User: The target is a pyridoxal phosphate-dependent aminotransferase from Streptomyces, possibly just one domain of it.

Target sequence: MAAAAHRAVLSSGALARPPQAGRHLYADLGPLRSRLAELDVTDSMELEEYLTDRLGAPTPGGHRFGDELGALRVRLGTGPLLGATPEEQRESLTAAEPLALPHVERALTTFAAAFGELR

Starting minibinder, 67 residues: HGFEFSPSQFKLFRALARVVFGVDDPEVVERIADAYLEESGPETPEEALDEALQAIMEYALREARRQ

Predicted structure:
Amino acid sequence: MAAAAHRAVLSSGALARPPQAGRHLYADLGPLRSRLAELDVTDSMELEEYLTDRLGAPTPGGHRFGDELGALRVRLGTGPLLGATPEEQRESLTAAEPLALPHVERALTTFAAAFGELR
Amino acid sequence: HGFEFSPSQFKLFRALARVVFGVDDPEVVERIADAYLEESGPETPEEALDEALQAIMEYALREARRQ
């Protein structure tokens, strides 16, 4: 199972997003269902609220895109991983030492806290 | 061959893979990113990062899925 799905992602252009398509991932948190339930997060509406609060950025649940509420999917923005503003995001990709940038450290801390709680 | 991260960009990508998706094995991270970027052909670092993160996410979800 894992190898076939892994190969499909690696070889399929259908899962690749359009290059300028808003800079998002469509994340399936279904494998984390048990841990999310311990946090009282059991559907994509609750997941949207939980992650939006923790990440400080709009994180729409999959129900807005036609998924069932129980699918536990969200649209995760990739820009906020690099910084709060377009200028910071560009700097993160051009700096000689991006991990030394204060805004990169803040972004990594925010995401590590949010996703670390779910692991 | 396709897009290739600079050393600085790759360090950033590894950090993101670790903190967001829990994928910390540098050999796995590099192999997945190289394979996906060679096939997809991104034109900018932003596109490359998004595509590489997508690949890591799918890998992480497969590893987390129970049999």
């Amino acid at each position: 199972m894992a190898a076939a799905a892994h190969r499909a992602v690696l070889s399929s252009g259908a899962l690749a997003r359009p290059p300028q398509a808003g800079r998002h991932l469509y994340a399936d948190l279904g494998p984390l269902r048990s841990r999310l339930a311990e946090l009282d997060v059991t559907d994509s509406m609750e997941l949207e609220e939980y992650l939006t609060d923790r990440l400080g950025a709009p994180t729409p649940g999959g129900h807005r895109f036609g998924d069932e509420l129980g699918a536990l999917r969200v649209r995760l923005g990739t820009g906020p991983l690099l910084g709060a503003t377009p200028e910071e995001q560009r700097e993160s990709l051009t700096a000689a030492e991006p991990l030394a940038l204060p805004h990169v450290e803040r972004a990594l801390t925010t995401f590590a806290a949010a996703f670390g709680e779910l692991r | 061959h396709g897009f290739e991260f600079s050393p600085s960009q790759f360090k950033l990508f590894r950090a993101l893979a670790r903190v967001v998706f829990g994928v910390d094995d540098p050999e796995v991270v590099e192999r997945i990113a190289d394979a996906y970027l060679e096939e997809s052909g991104p034109e900018t670092p932003e596109e490359a990062l998004d595509e590489a993160l997508q690949a890591i996410m799918e890998y992480a979800l497969r590893e987390a899925r129970r049999q």

Where does it sit?

Advisor: Its first helix lies along a largely hydrophobic surface that includes target L81, L82, L108 and F115. Its third runs past target R23 and the strand from L25 to D28. All structures and binding outcomes here are computed, not measured.

User: The first trial applies L16F+F21Q to this parent sequence. What happens?

Advisor: It ranks far lower, with no reliable pose. In the parent's first helix, L16 rests on target L81 and L108, and F21 on target L25. Added bulk or lost hydrophobic contact could be responsible.

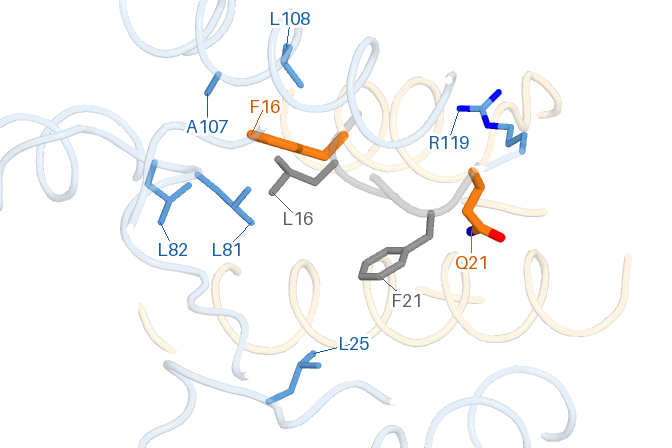
L16F+F21Q near target L25, L81 and L108, with old side chains gray, new ones orange and target residues blue. Dashes in these pictures mark polar contacts in a single prediction; the text counts only contacts that most of the models share.

User: And V20A+E46D+E47I?

Advisor: This falls far behind in the prediction, again without a dependable pose. Alanine may underfill the space V20 occupies against target F111 and F115, but the two third-helix mutations cloud that inference.

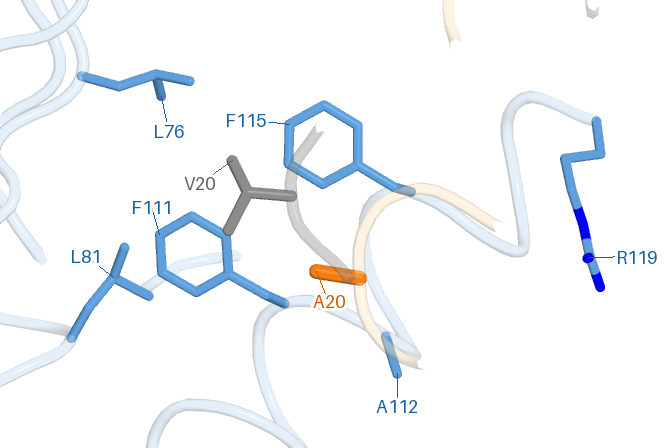
V20A near target F111 and F115.

User: What about F21L+I32V?

Advisor: It ranks much lower. The binder shifts, and L21 loses the ring's contact with target L25, only grazing target R119. Binder position 32 hardly touches the target either way, so the lost ring is the likelier cause.

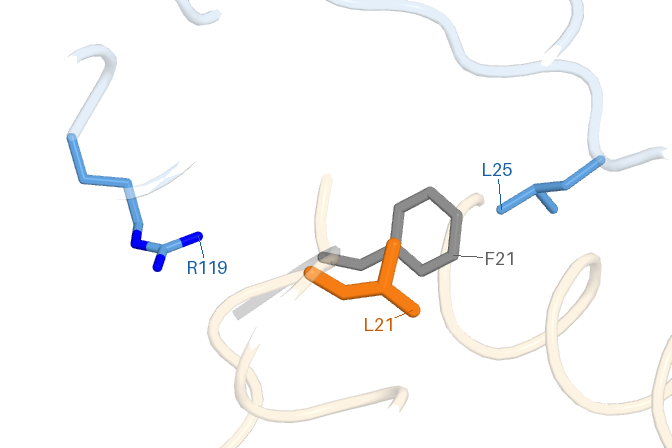
F21L with target L25 and R119.

User: How does S8D+G22N+A35M fare?

Advisor: It comes out far behind in the prediction. D8 loses serine's hydrogen bond to the target A96 backbone and puts a negative charge beside target E97, possibly causing repulsion. N22 and M35 add contacts with target R119 and A3, apparently without compensating.

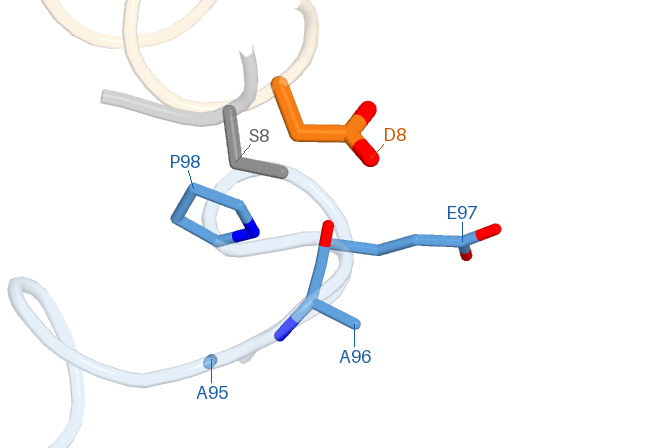
S8D beside target A96, E97 and P98.

User: L12K+E63L?

Advisor: The ranking drops sharply, and no pose is convincing. Binder L12 nestles against target L82, S92 and P98, where burying a charge would probably be costly. Binder E63 has no lasting contact to lose.

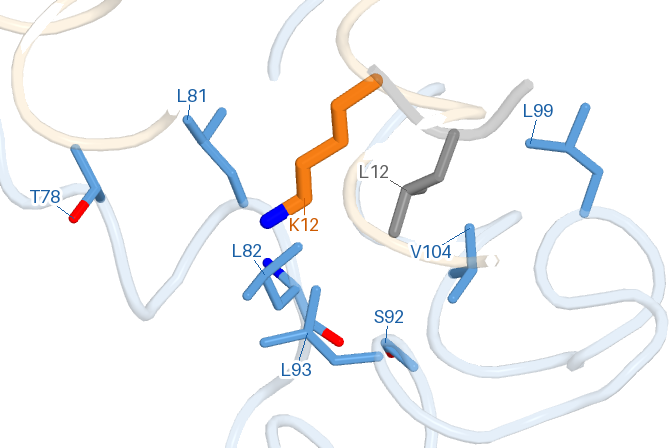
L12K, laid onto the parent's pose, near target L82 and S92.

User: What does I32Y+E46L+D50E do?

Advisor: It ranks far lower. E50 keeps aspartate's salt bridge to target R23 and hydrogen bond to target T78, while Y32 makes no stable contact. L46 keeps target L93 but loses R23, a plausible contributor.

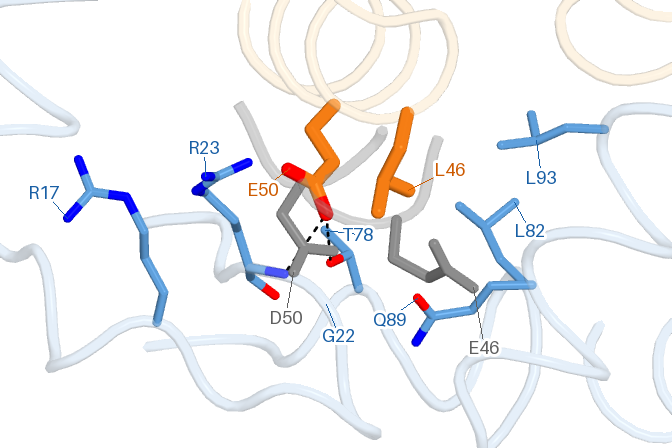
D50E and E46L near target R23, T78 and L93.

User: And S8Q+E39D+E46Y?

Advisor: The prediction puts it far behind. Q8 lacks the hydrogen bond to target A96, and position 39 remains out of contact. Y46 additionally reaches target L82, but the pose moves and binder D50 loses its salt bridge to target R23.

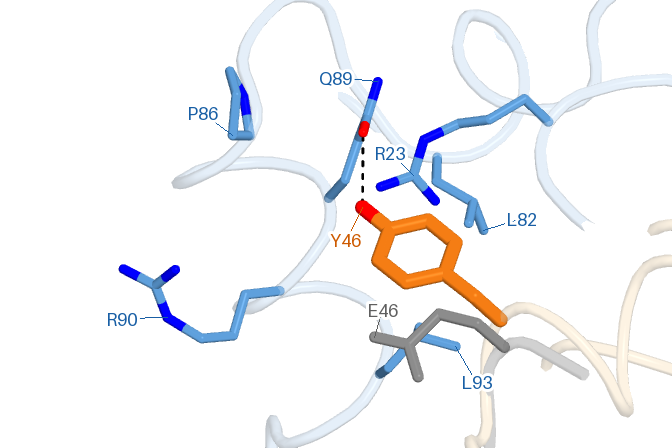
E46Y among target R23, L82 and L93.

User: What about V19W+V20F?

Advisor: It ranks much lower, with no trustworthy pose. The valines sit against target L108, A112, F111 and F115, and their backbones hydrogen-bond to target R119. Two aromatic side chains may crowd this end of the first helix.

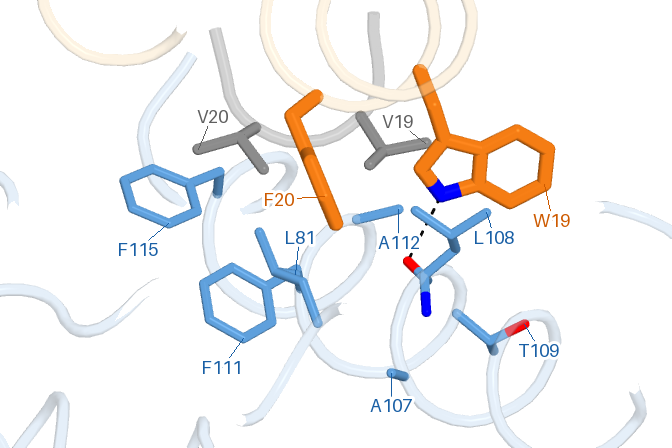
V19W+V20F near target L108, F111, A112 and F115.

User: How about S6T+K11Q+V20L?

Advisor: It comes out ahead in the prediction and becomes the parent sequence. L20 trades target F111 for L81, keeping F115 and the backbone bond to R119. Binder position 6 stays out of contact and 11 only brushes target L99. Leucine's longer reach may help, though no trial isolates it.

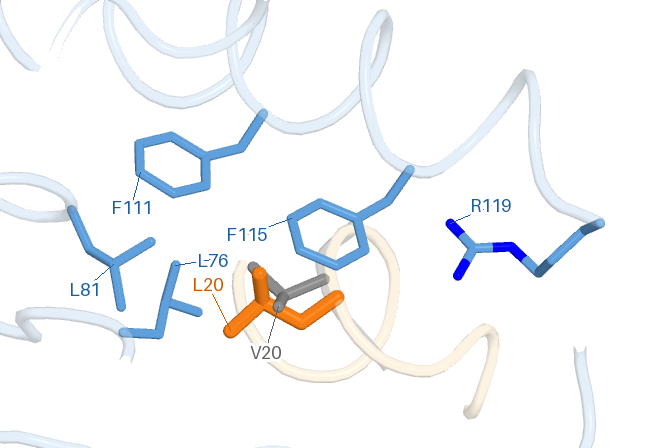
V20L with target L81, F111, F115 and R119.

User: On that parent, D50E+Q54L+L61M?

Advisor: This ranks far lower. E50 keeps the salt bridge to target R23 but loses the hydrogen bond to T78. L54 still meets target L25, and M61 exchanges target D28 for L32. The pose shifts, and binder L12, L16 and F21 each lose a hydrophobic contact, which may explain the drop.

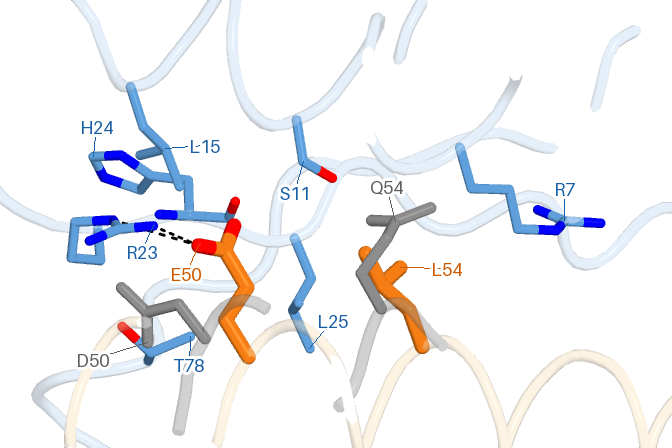
D50E and Q54L near target R23, L25 and T78.

User: And L16F+E39M+Q54W?

Advisor: It falls behind in the prediction. F16 adds target L82, W54 adds target P18, and M39 makes no lasting contact. But the binder moves, separating its L12 from target L82 and breaking the salt bridge to target R23. The larger rings may displace existing contacts.

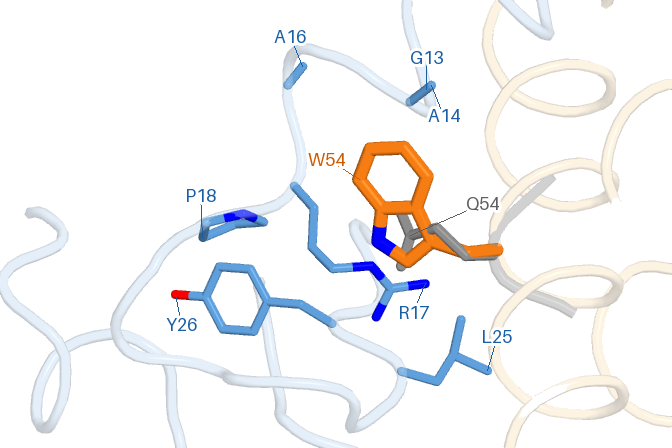
Q54W near target P18 and L25, with the old binder laid onto the new pose.

User: What does L53F+R62L give?

Advisor: A much lower rank. F53 presses on target L25 and L81, which leucine only skims, and L62 reaches target V9. The pose changes, binder F21 and M57 leave target L25, and the salt bridge to target R23 goes. Perhaps the ring wedges its neighbours away.

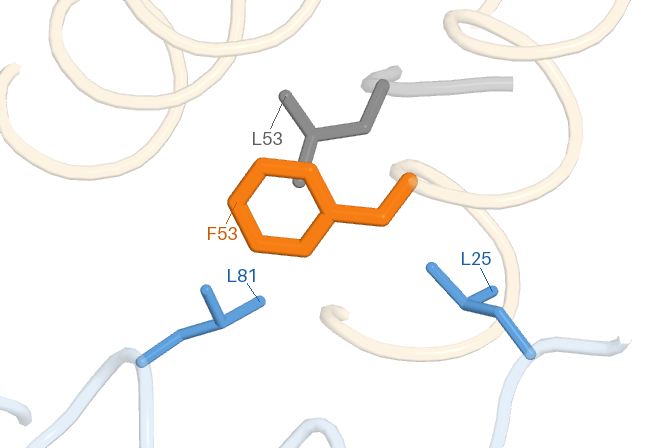
L53F with target L25 and L81.

User: S8Y+G22E?

Advisor: It lands far behind in the prediction, although E22 forms a salt bridge with target R119. Y8 loses the hydrogen bond to target A96, and binder L12 loses target S92. Replacing glycine could also strain the binder's loop.

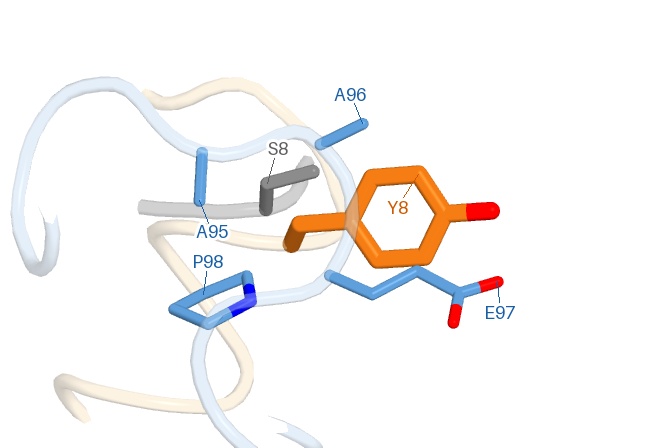
S8Y beside target A96, E97 and P98.

User: How does Y36Q+E46D+D50S compare?

Advisor: It ranks about level, so the parent stays. Q36 gives up a faint contact with target H6, and D46 keeps target R23 but loses L93. S50 forfeits the salt bridge, yet hydrogen-bonds to target T78 and the G22 backbone. Binder Q54 also bonds to the target Y26 backbone. These bonds may offset the losses.

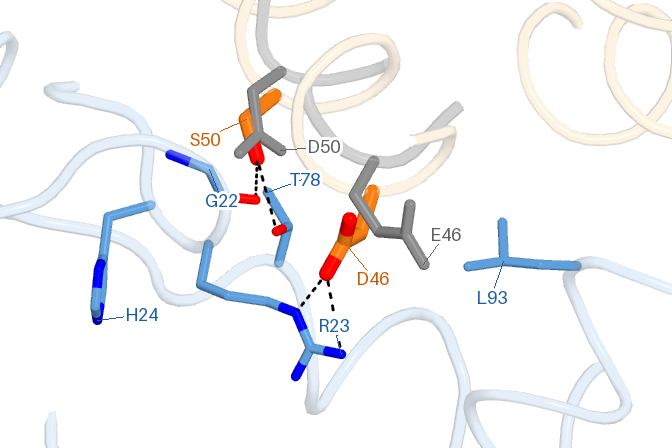
D50S and E46D near target G22, R23, T78 and L93.

User: What about S8W+E39W+D50W?

Advisor: This ranks far lower. W8 keeps the bond to target A96, and W39 reaches target H6. W50 lies on target G22, T78 and L81 but loses both of aspartate's polar links, while binder L12 loses target L82 and S92. The added surface seems a poor exchange.

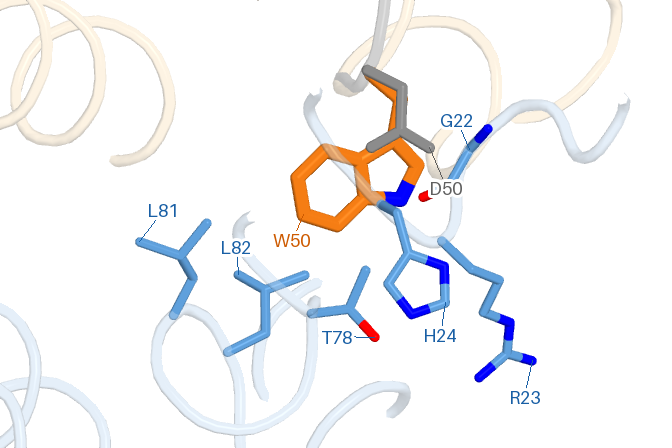
D50W near target G22, R23, T78 and L81.

User: And E46L+Q54E?

Advisor: It comes out behind in the prediction. E54 touches target L25 as glutamine does. L46 again loses target R23, whose positive charge probably suits an acidic neighbour better.

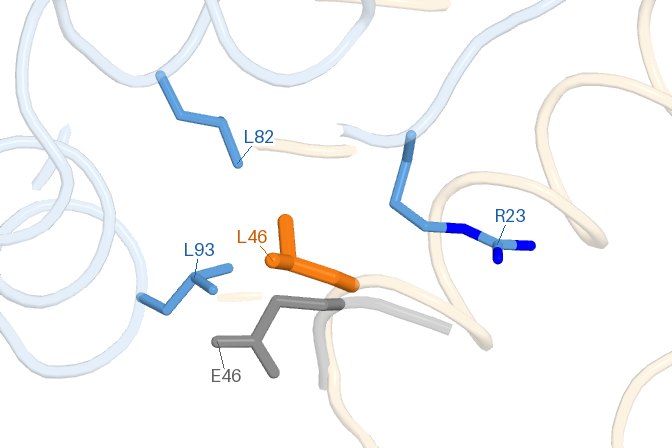
E46L with target R23, L82 and L93.

User: What happens with H1S+Q54E?

Advisor: It ranks higher and becomes the parent sequence. Binder position 1 has no stable contact before or after, and E54 still rests on target L25, so these contacts don't explain the gain. Since both trials share Q54E, E46L looks like the liability in the previous one.

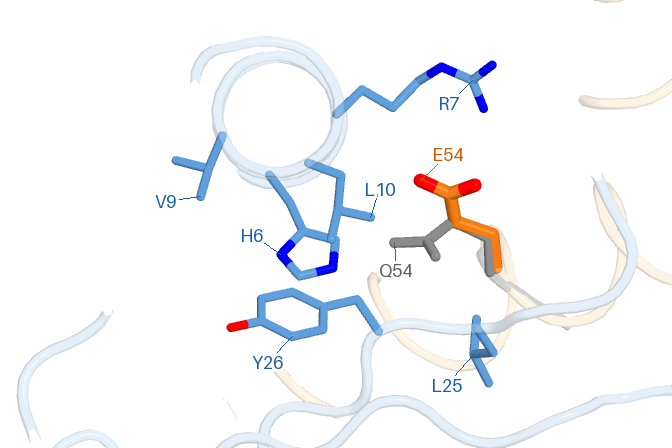
Q54E near target R7, L25 and Y26.

User: And L12Y+L61F+R65M?

Advisor: The prediction leaves it far behind. Y12 abandons target L82 and S92 for L99 and V104, F61 moves off target P31 toward A27 and L29, and M65 reaches P31 and L32. The binder shifts and its Q9 loses a hydrogen bond to the target L93 backbone. Tyrosine may be too large for leucine's place.

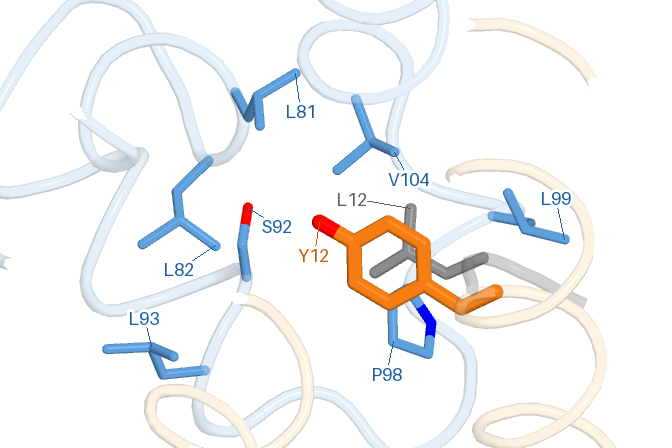
L12Y near target L82, S92, P98, L99 and V104.

User: Which design is best overall?

Advisor: The one carrying H1S+S6T+K11Q+V20L+Q54E. It ranks higher than the start, and its predicted interface is confident, including a salt bridge from binder E51 to target R7.

Final sequence: SGFEFTPSQFQLFRALARVLFGVDDPEVVERIADAYLEESGPETPEEALDEALEAIMEYALREARRQ

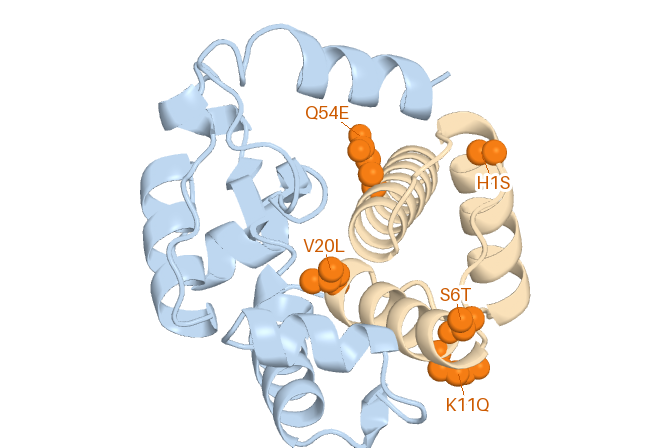
The final complex, with the target pale blue, the binder pale orange and side chains that differ from the start as orange spheres.

User: So what does this target want from a binder?

Advisor: Mutations come in groups, so single-position preferences are inferences. On the binder's first helix, the predictions favor moderate aliphatic side chains at L12, A15, L16, V19 and L20, covering the target's hydrophobic surface from L81 and L82 to F115. They also favor keeping S8 and Q9, which hydrogen-bond to the target backbone, and the F21 ring against target L25.

On the third helix, they favor an acidic residue at 46 beside target R23 and a short hydrogen-bonding residue at 50 for target T78, where the salt bridge appears replaceable. Binder E54, M57 and L61 cover the target strand.

They disfavor charge at binder position 12, leucine at 46, and bulky aromatics in place of smaller interface residues, whose new contacts often come with losses elsewhere.